Q: The target is a bacterial stress responsive alpha-beta barrel domain protein: MKKFVLLALSLSLAFMSSNSLADHHKKSSAKQSVYRHVVCFKFKDEATENQITAIEKAFAALPSKIKSITGYEWGTNVSPENLAQGYTHCFIVSFKNKKGLEAYLPHKDHKAFVEQLLPVLDKAFVIDFVAK

The starting design is a nanobody: EVQLVESGGGLVQPGRSLTLSCAASGFKVLTYTMGWYRQAPGKQRELVAAINFMGTNYADSVKGRFTISRDNAKNSIYLQMNSLRPEDTALYYCAAKWLFDGDFEYWGQGTQVTVSS

Folding the sequences together gives this model.
């Protein structure tokens, strides 16, 4: 069901309560079963800052090259709890569904990224989930 | 062009050791799952050992005797075969598949290992 347009409501709301079904989806109701691919990296002790920065930039370039990616965000660990087990980086790659991941994994640009990544990577941790 | 070239096979006495090598070209072995398969006469080809960036896996019949390893600089994998037995006699193949593919795509020509008194 499509969201209705708020512009039309600005004139009508002068006479109505906010309970009409200007039923704009609540924040939790508009999800389309987004597929989240969560990847954490620990880099080798000998990996340099320049090498790590190159990986960060290369990963960030994938959304423009791989059409199935619908969302991308990442960061480095800032948790004070000391439970990251040496992982320093976390990347969340989003797809419309599992078929998006299935297109991503064998994609030539993803393969090139993996080839660049693995020489400096110590270990990876991966969780995939469908958003609830 | 992708190529896998095996070497190191030969005739050895039971209890002795051999090292097989597989040189790869056309791709980086680090980003692939690499495997050693063997085929004895009249038998189906079977996986002996596999390696990728996550780890190694071995057939039960060779655990503790065989070791697979990778040299990324030489773009090669190896199979160290210790305590060889007559039943290890086979044509040994190097095989490769991209990390997330289901089936092995690339195969070498094989190197013969014969374990005989």
């Amino acid at each position: 069901m499509k969201k209705f347009v708020l512009l039309a409501l600005s004139l009508s709301l002068a006479f109505m309560s906010s309970n009409s079904l200007a039923d704009h989806h609540k924040k939790s109701s508009a999800k389309q079963s987004v597929y989240r691919h969560v990847v954490c990296f620990k880099f080798k002790d000998e990996a340099t800052e320049n090498q790590i920065t190159a990986i960060e930039k290369a990963f960030a370039a994938l959304p423009s090259k791989i059409k199935s990616i619908t969302g991308y965000e990442w960061g480095t660990n800032v948790s004070p709890e000391n439970l990251a087990q040496g992982y320093t980086h976390c990347f969340i790659v989003s797809f419309k569904n599992k078929k998006g991941l299935e297109a991503y994994l064998p994609h030539k640009d993803h393969k090139a990224f993996v080839e660049q990544l693995l020489p400096v990577l110590d270990k990876a941790f991966v969780i995939d989930f469908v958003a609830k | 062009e992708v190529q896998l070239v095996e070497s190191g096979g030969g005739l050895v006495q039971p209890g002795r050791s051999l090292t097989l090598s597989c040189a790869a070209s056309g791709f980086k072995v680090l980003t692939y799952t690499m495997g050693w398969y063997r085929q004895a006469p009249g038998k189906q080809r079977e996986l002996v050992a596999a390696i990728n960036f996550m780890g190694t896996n071995y057939a039960d019949s060779v655990k503790g005797r065989f070791t697979i390893s990778r040299d990324n600089a030489k773009n090669s994998i190896y199979l160290q075969m210790n305590s060889l037995r007559p039943e290890d006699t086979a044509l040994y193949y190097c095989a490769a598949k991209w990390l997330f593919d289901g089936d092995f795509e690339y195969w070498g020509q094989g190197t013969q290992v014969t374990v005989s008194s």

How does it sit?

A: Every structure and effect here is predicted, with no input from binding measurements. Numbering runs sequentially along each chain, not by an antibody scheme.

The nanobody covers a largely helical patch. In CDR1, Lys28 rests against target Glu115, Leu30 against target Leu118 and Pro119, and Thr31 against target Val114, Glu115 and Leu118. Phe53 in CDR2 also meets target Leu118. In CDR3, Trp98 lies on target Lys111 and Val114, and Phe100 on target Leu105 and His110. This design is our template until a better one replaces it.

Q: What do the nanobody edits L30F, F53Y and F100W do?

A: Computed binding goes down. Three residues touching the target all become larger, and no reliable pose emerges. Crowding is possible, but no single edit can be blamed.

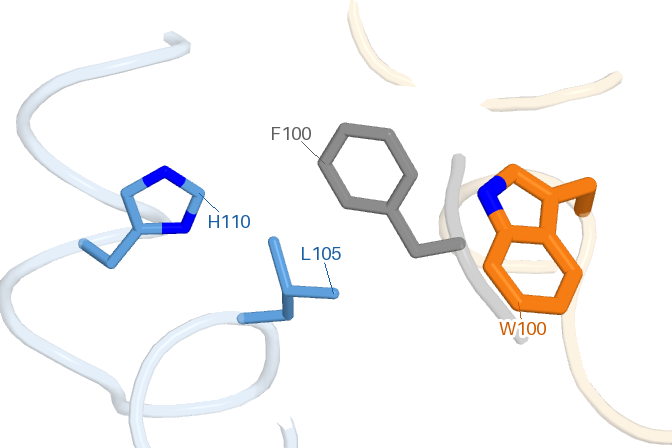
F100W laid onto the earlier pose near target Leu105 and His110, with the old side chain gray, the new one orange and target residues blue. The close-ups each come from a single predicted structure, whose polar contacts are dashed; the text counts only contacts that most of the models share.

Q: How about K28T, T31L and T56P?

A: That variant is predicted to bind worse. Binder Lys28 and Thr31 both touch the target helix in the template, while Thr56 has no steady partner. The variant's placement is too uncertain to show which edit matters.

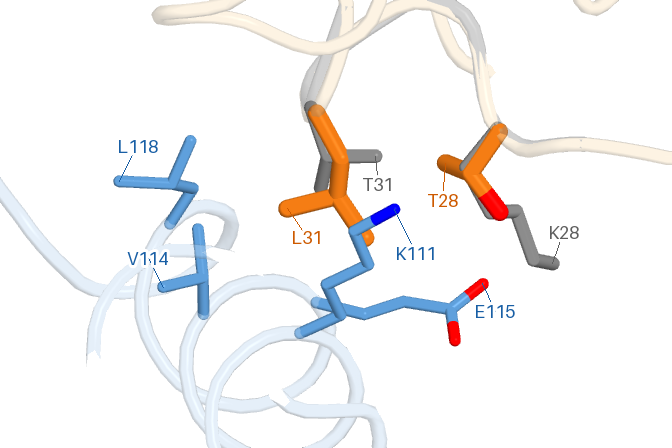
T31L and K28T laid onto the earlier pose near target Val114, Glu115 and Leu118.

Q: And K28T alone?

A: Computed binding is about the same, so the template stays. The contact with target Glu115 disappears and the pose shifts, suggesting that the lysine contributes little in this template.

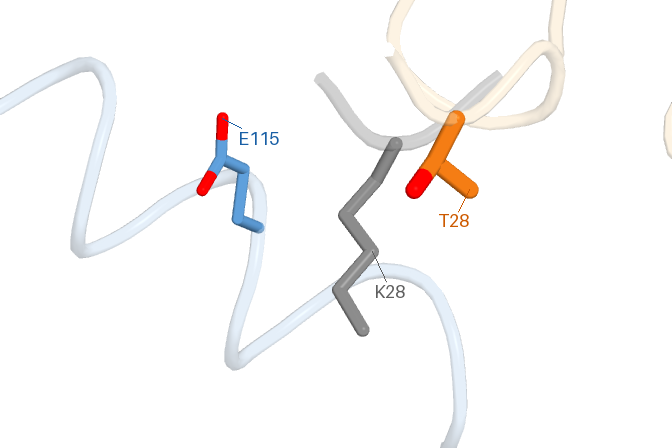
K28T beside target Glu115.

Q: What happens with L30K and T31N?

A: The pair is computed to be unfavorable. No dependable pose remains. Plausibly, a charge and a polar amide are poor partners for the nonpolar surface of target Val114, Leu118 and Pro119.

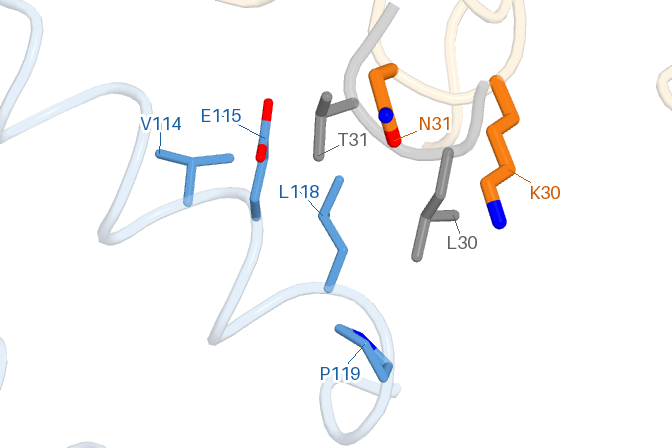
T31N and L30K with target Val114, Glu115, Leu118 and Pro119.

Q: What does K28N do?

A: Predicted binding is essentially unchanged, and the edit is not kept. Like threonine, asparagine lets go of target Glu115 as the pose shifts, again implying a dispensable contact here.

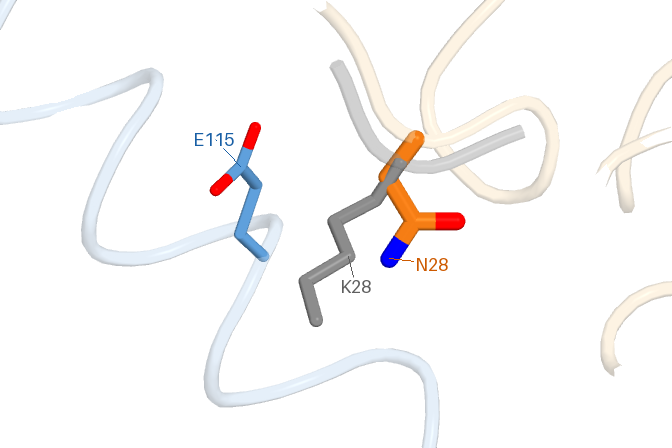
K28N beside target Glu115.

Q: What about T31A with F53W?

A: This is a predicted gain, and it becomes the template. The pose shifts, and binder Ala31 keeps only target Glu115, while Trp53 reaches beyond target Leu118 to Leu121 and Lys123. The broader ring probably covers more nonpolar surface, though this trial cannot separate the two edits.

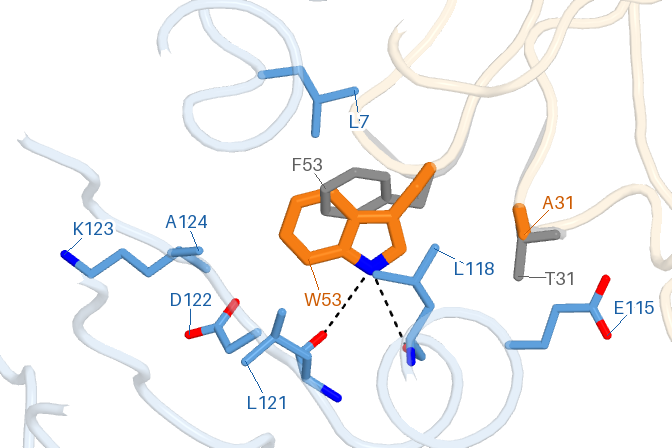
F53W and T31A, with the old binder laid onto the new pose, near target Glu115, Leu118, Leu121 and Lys123.

Q: How does I51L fare?

A: Computed binding holds roughly level, and the template stays. Binder Ile51 only grazes target Phe4, and leucine has no steady contact. In the shifted pose, binder Ala50 and Asn57 also leave Phe4, while binder Trp98 gains a hydrogen bond to the target's Leu105 backbone. These changes may offset each other.

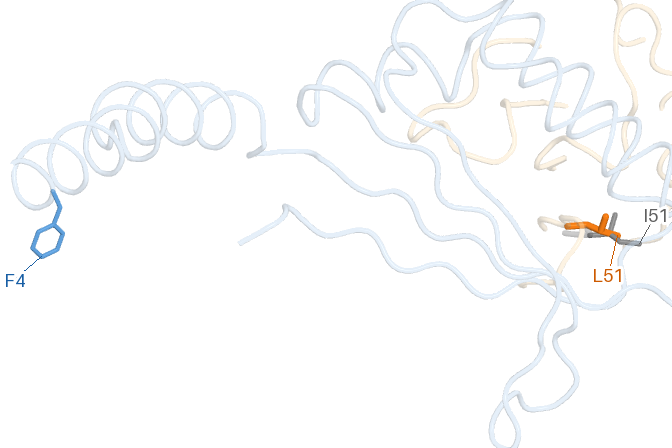
I51L near target Phe4.

Q: And W53Y with N57Q?

A: They are predicted to diminish binding. As the pose moves, binder Tyr53 retains target Leu118 but loses Leu121 and Lys123, and binder Gln57 lacks asparagine's contact with target Phe4. Either loss could matter.

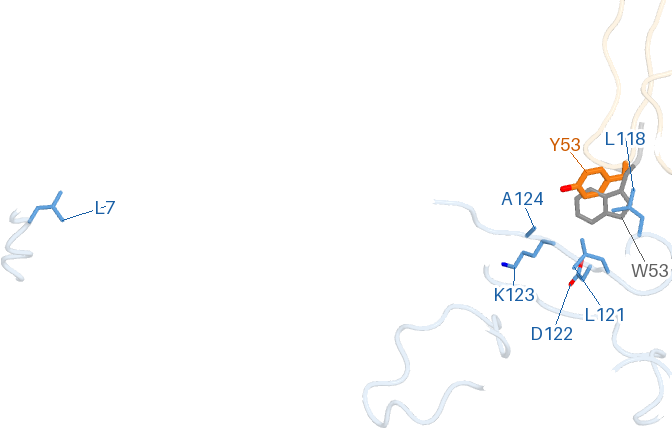
W53Y with target Leu118, Leu121 and Lys123.

Q: What does W53L do by itself?

A: Computed binding goes down sharply. The nanobody can no longer be placed with confidence. Leucine is hydrophobic too, so spanning target Leu118, Leu121 and Lys123 seems to take the size and flat shape of tryptophan.

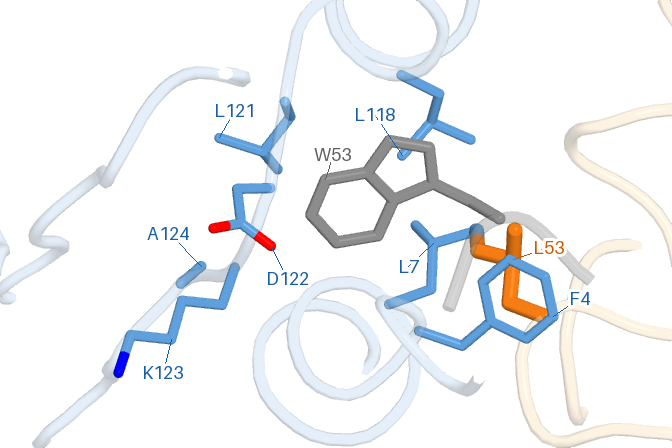
W53L with target Leu118, Leu121 and Lys123.

Q: What comes of F27Y and L30Q?

A: A large predicted loss, with no trustworthy pose. In the template, binder Phe27 merely brushes target Glu115, whereas Leu30 sits against target Leu118 and Pro119. Making that leucine polar is the likelier cause, though it is not tested alone.

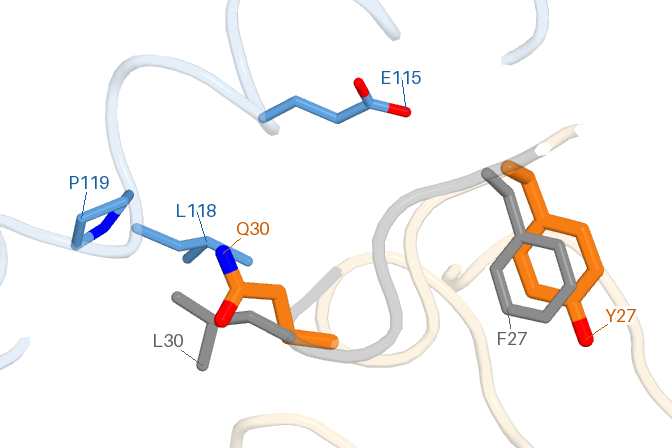
L30Q and F27Y with target Glu115, Leu118 and Pro119.

Q: What about G102K?

A: It is predicted to boost binding and joins the template. Neither glycine nor lysine at this CDR3 position touches the target steadily, so the contacts do not explain the result.

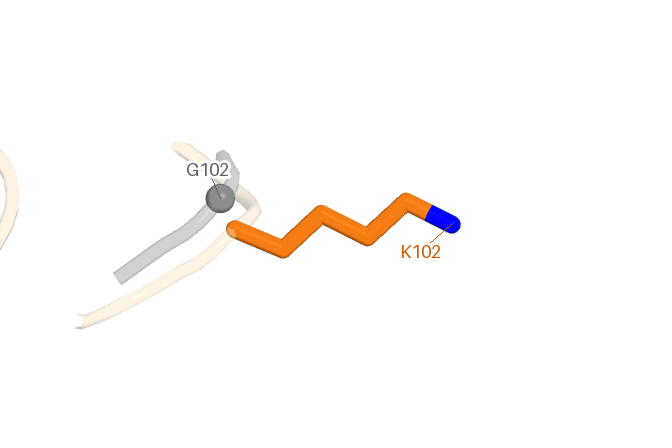
G102K, with no target residue close enough to draw.

Q: How do N52R, M54Q and E105K fare?

A: Together they are computed to be favorable, and all three are carried forward. The pose shifts, and binder position 54 trades methionine's contact with target Leu7 for a hydrogen bond from glutamine to the target's Asp122 backbone. Binder Arg52 loses asparagine's faint contact with target Phe4, and binder position 105 has no steady partner before or after. An amide suits exposed backbone, so the bond may help, but the added positive charge could too.

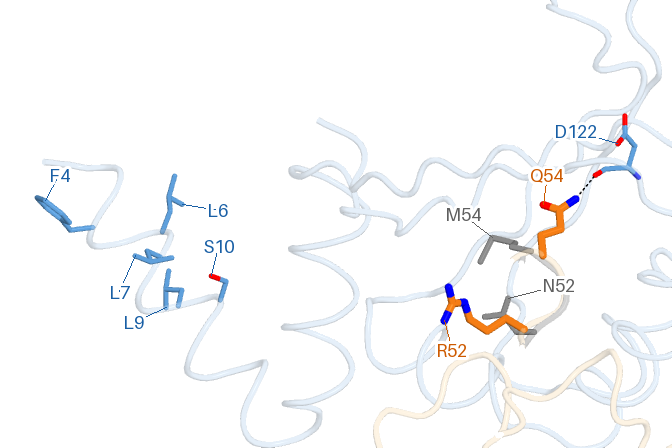
M54Q and N52R with target Phe4, Leu7 and Asp122.

Q: And K28F, W98S and L99Y?

A: The variant is predicted to bind far worse. In this template, binder Lys28 touches target Glu115 and hydrogen-bonds to it through its own backbone. Binder Trp98 bonds to the target's Leu105 backbone and covers Lys111 and Val114, while binder Leu99 just skims Val114. The variant has no reliable pose, and losing the tryptophan is one plausible reason.

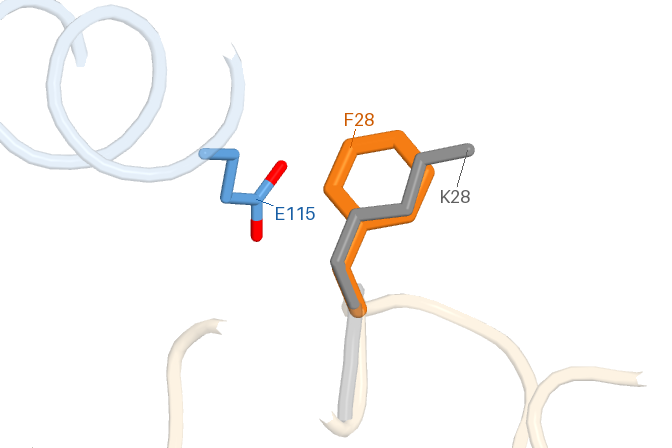
K28F laid onto the earlier pose beside target Glu115.

Q: What does Y32D do?

A: It is computed to be strongly unfavorable. Binder Tyr32 touches target Lys111 and Glu115 only lightly, yet without it the pose becomes uncertain. Those contacts hardly explain so large an effect. Aspartate may be repelled by Glu115, or the ring may support the binder's loops.

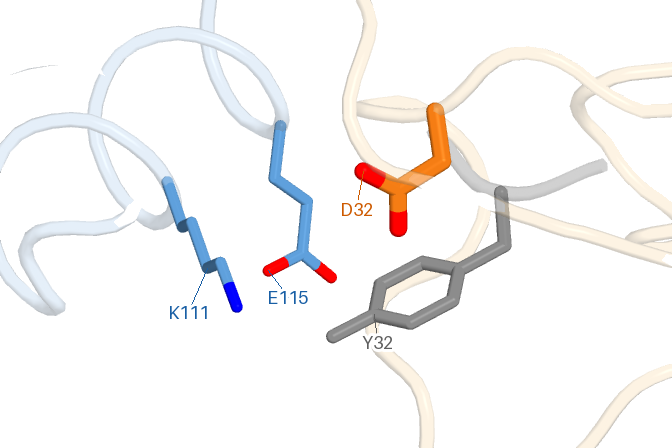
Y32D with target Lys111 and Glu115.

Q: How about K28T with W53F?

A: Computed binding goes down steeply. The pose shifts, and binder Thr28 and Ala31 both lose target Glu115. Binder Phe53 keeps target Leu118, Leu121 and Asp122 but gives up Lys123. Binder Gln54 now touches that lysine and moves its hydrogen bond from the target's Asp122 backbone to that of Ala124. Since K28T was neutral earlier, the smaller ring is the main suspect, although Lys28 may matter more in this template.

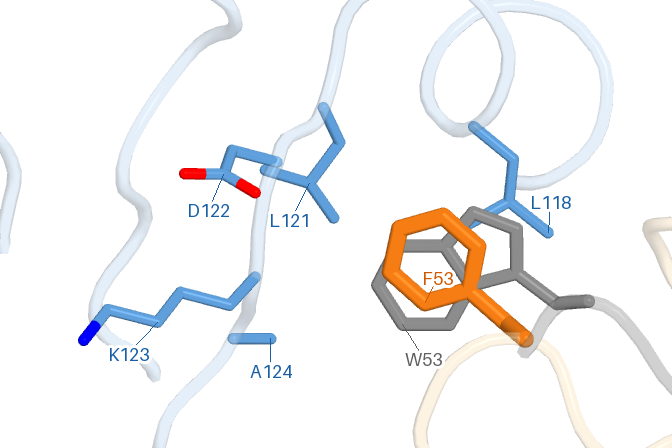
W53F with target Leu118, Leu121, Asp122, Lys123 and Ala124.

Q: What happens with W98A and L99I?

A: They give a predicted loss. Binder Ala98 still touches target Lys111, but loses Val114 and the bond to the target's Leu105 backbone. Binder Ile99 grazes target Leu118 in place of Val114, and Trp53 picks up target Ala124. These changes apparently cannot make up for the missing ring.

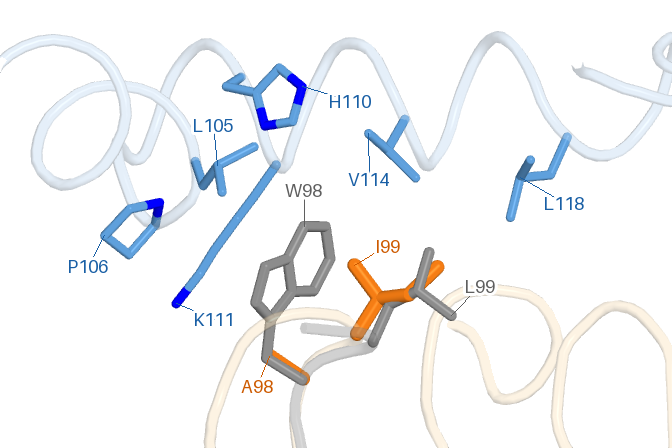
W98A and L99I with target Leu105, Lys111, Val114 and Leu118.

Q: And K28E, W98Y and F100V?

A: They are predicted to diminish binding greatly. Binder Glu28 still touches target Glu115, placing like charges together, and the hydrogen bond is gone. Binder Tyr98 keeps only target Lys111, and Val100 keeps target Leu105 but not His110. Each edit removes an interaction, so all may contribute.

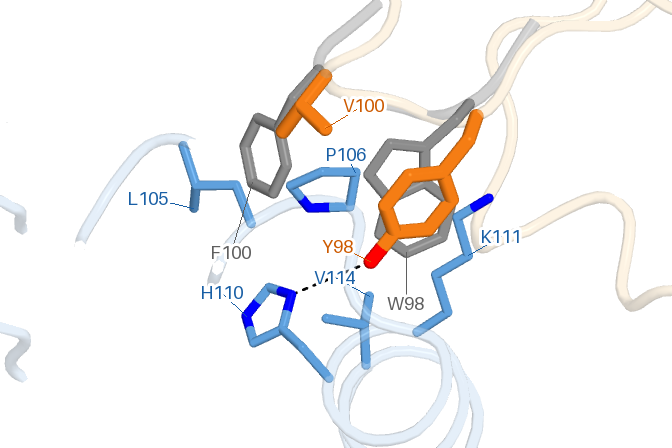
W98Y and F100V with target Leu105, His110, Lys111 and Val114.

Q: What do Y32D, W53Y and F100N do?

A: This variant is predicted to bind much worse, and no convincing pose is found. Y32D was very costly alone and may suffice here. Shrinking binder Trp53 and removing the ring that meets target Leu105 and His110 could add to the cost.

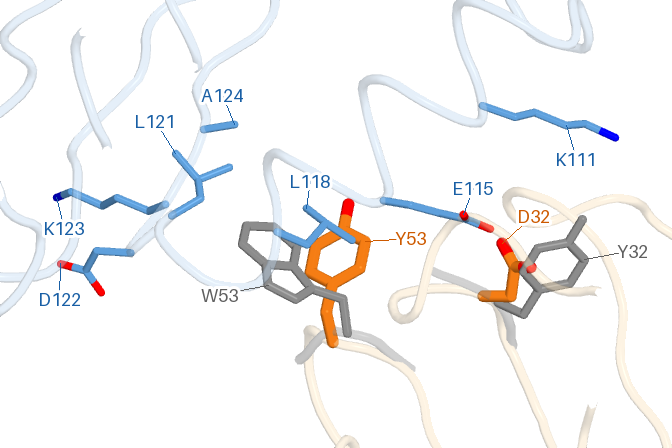
W53Y and Y32D laid onto the earlier pose near target Lys111, Glu115, Leu118 and Lys123.

Q: Which design is best overall?

A: The template carrying T31A, N52R, F53W, M54Q, G102K and E105K. It is predicted to bind far better than the start, with a confidently modelled interface.

Its sequence is: EVQLVESGGGLVQPGRSLTLSCAASGFKVLAYTMGWYRQAPGKQRELVAAIRWQGTNYADSVKGRFTISRDNAKNSIYLQMNSLRPEDTALYYCAAKWLFDKDFKYWGQGTQVTVSS

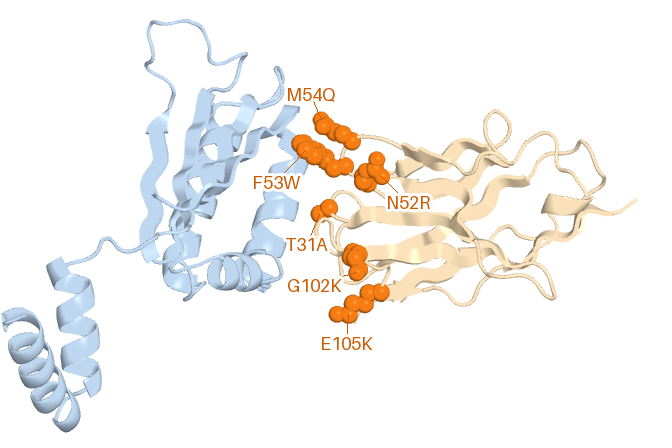
The whole final complex, with the target pale blue, the binder pale orange and side chains that differ from the start as orange spheres.

Q: What does this target want from a binder?

A: The predictions favor large aromatic side chains across the site. The clearest case is binder Trp53, spanning target Leu118, Leu121, Asp122 and Lys123. Binder Trp98 covers target Lys111 and Val114 and bonds to the Leu105 backbone, Phe100 meets target Leu105 and His110, and the aliphatic Leu30 fits target Leu118 and Pro119. Support for those three comes only from combined edits.

Around them, the favored binder has Lys28 and a small Ala31 against target Glu115, and Gln54 bonding to the target's Asp122 backbone. It also keeps Tyr32 and gains from Lys102, although neither has much direct contact.

The predictions argue against a smaller side chain at binder position 53 or aspartate at 32 and, less firmly, against polar residues at 30 or smaller ones at 98 and 100.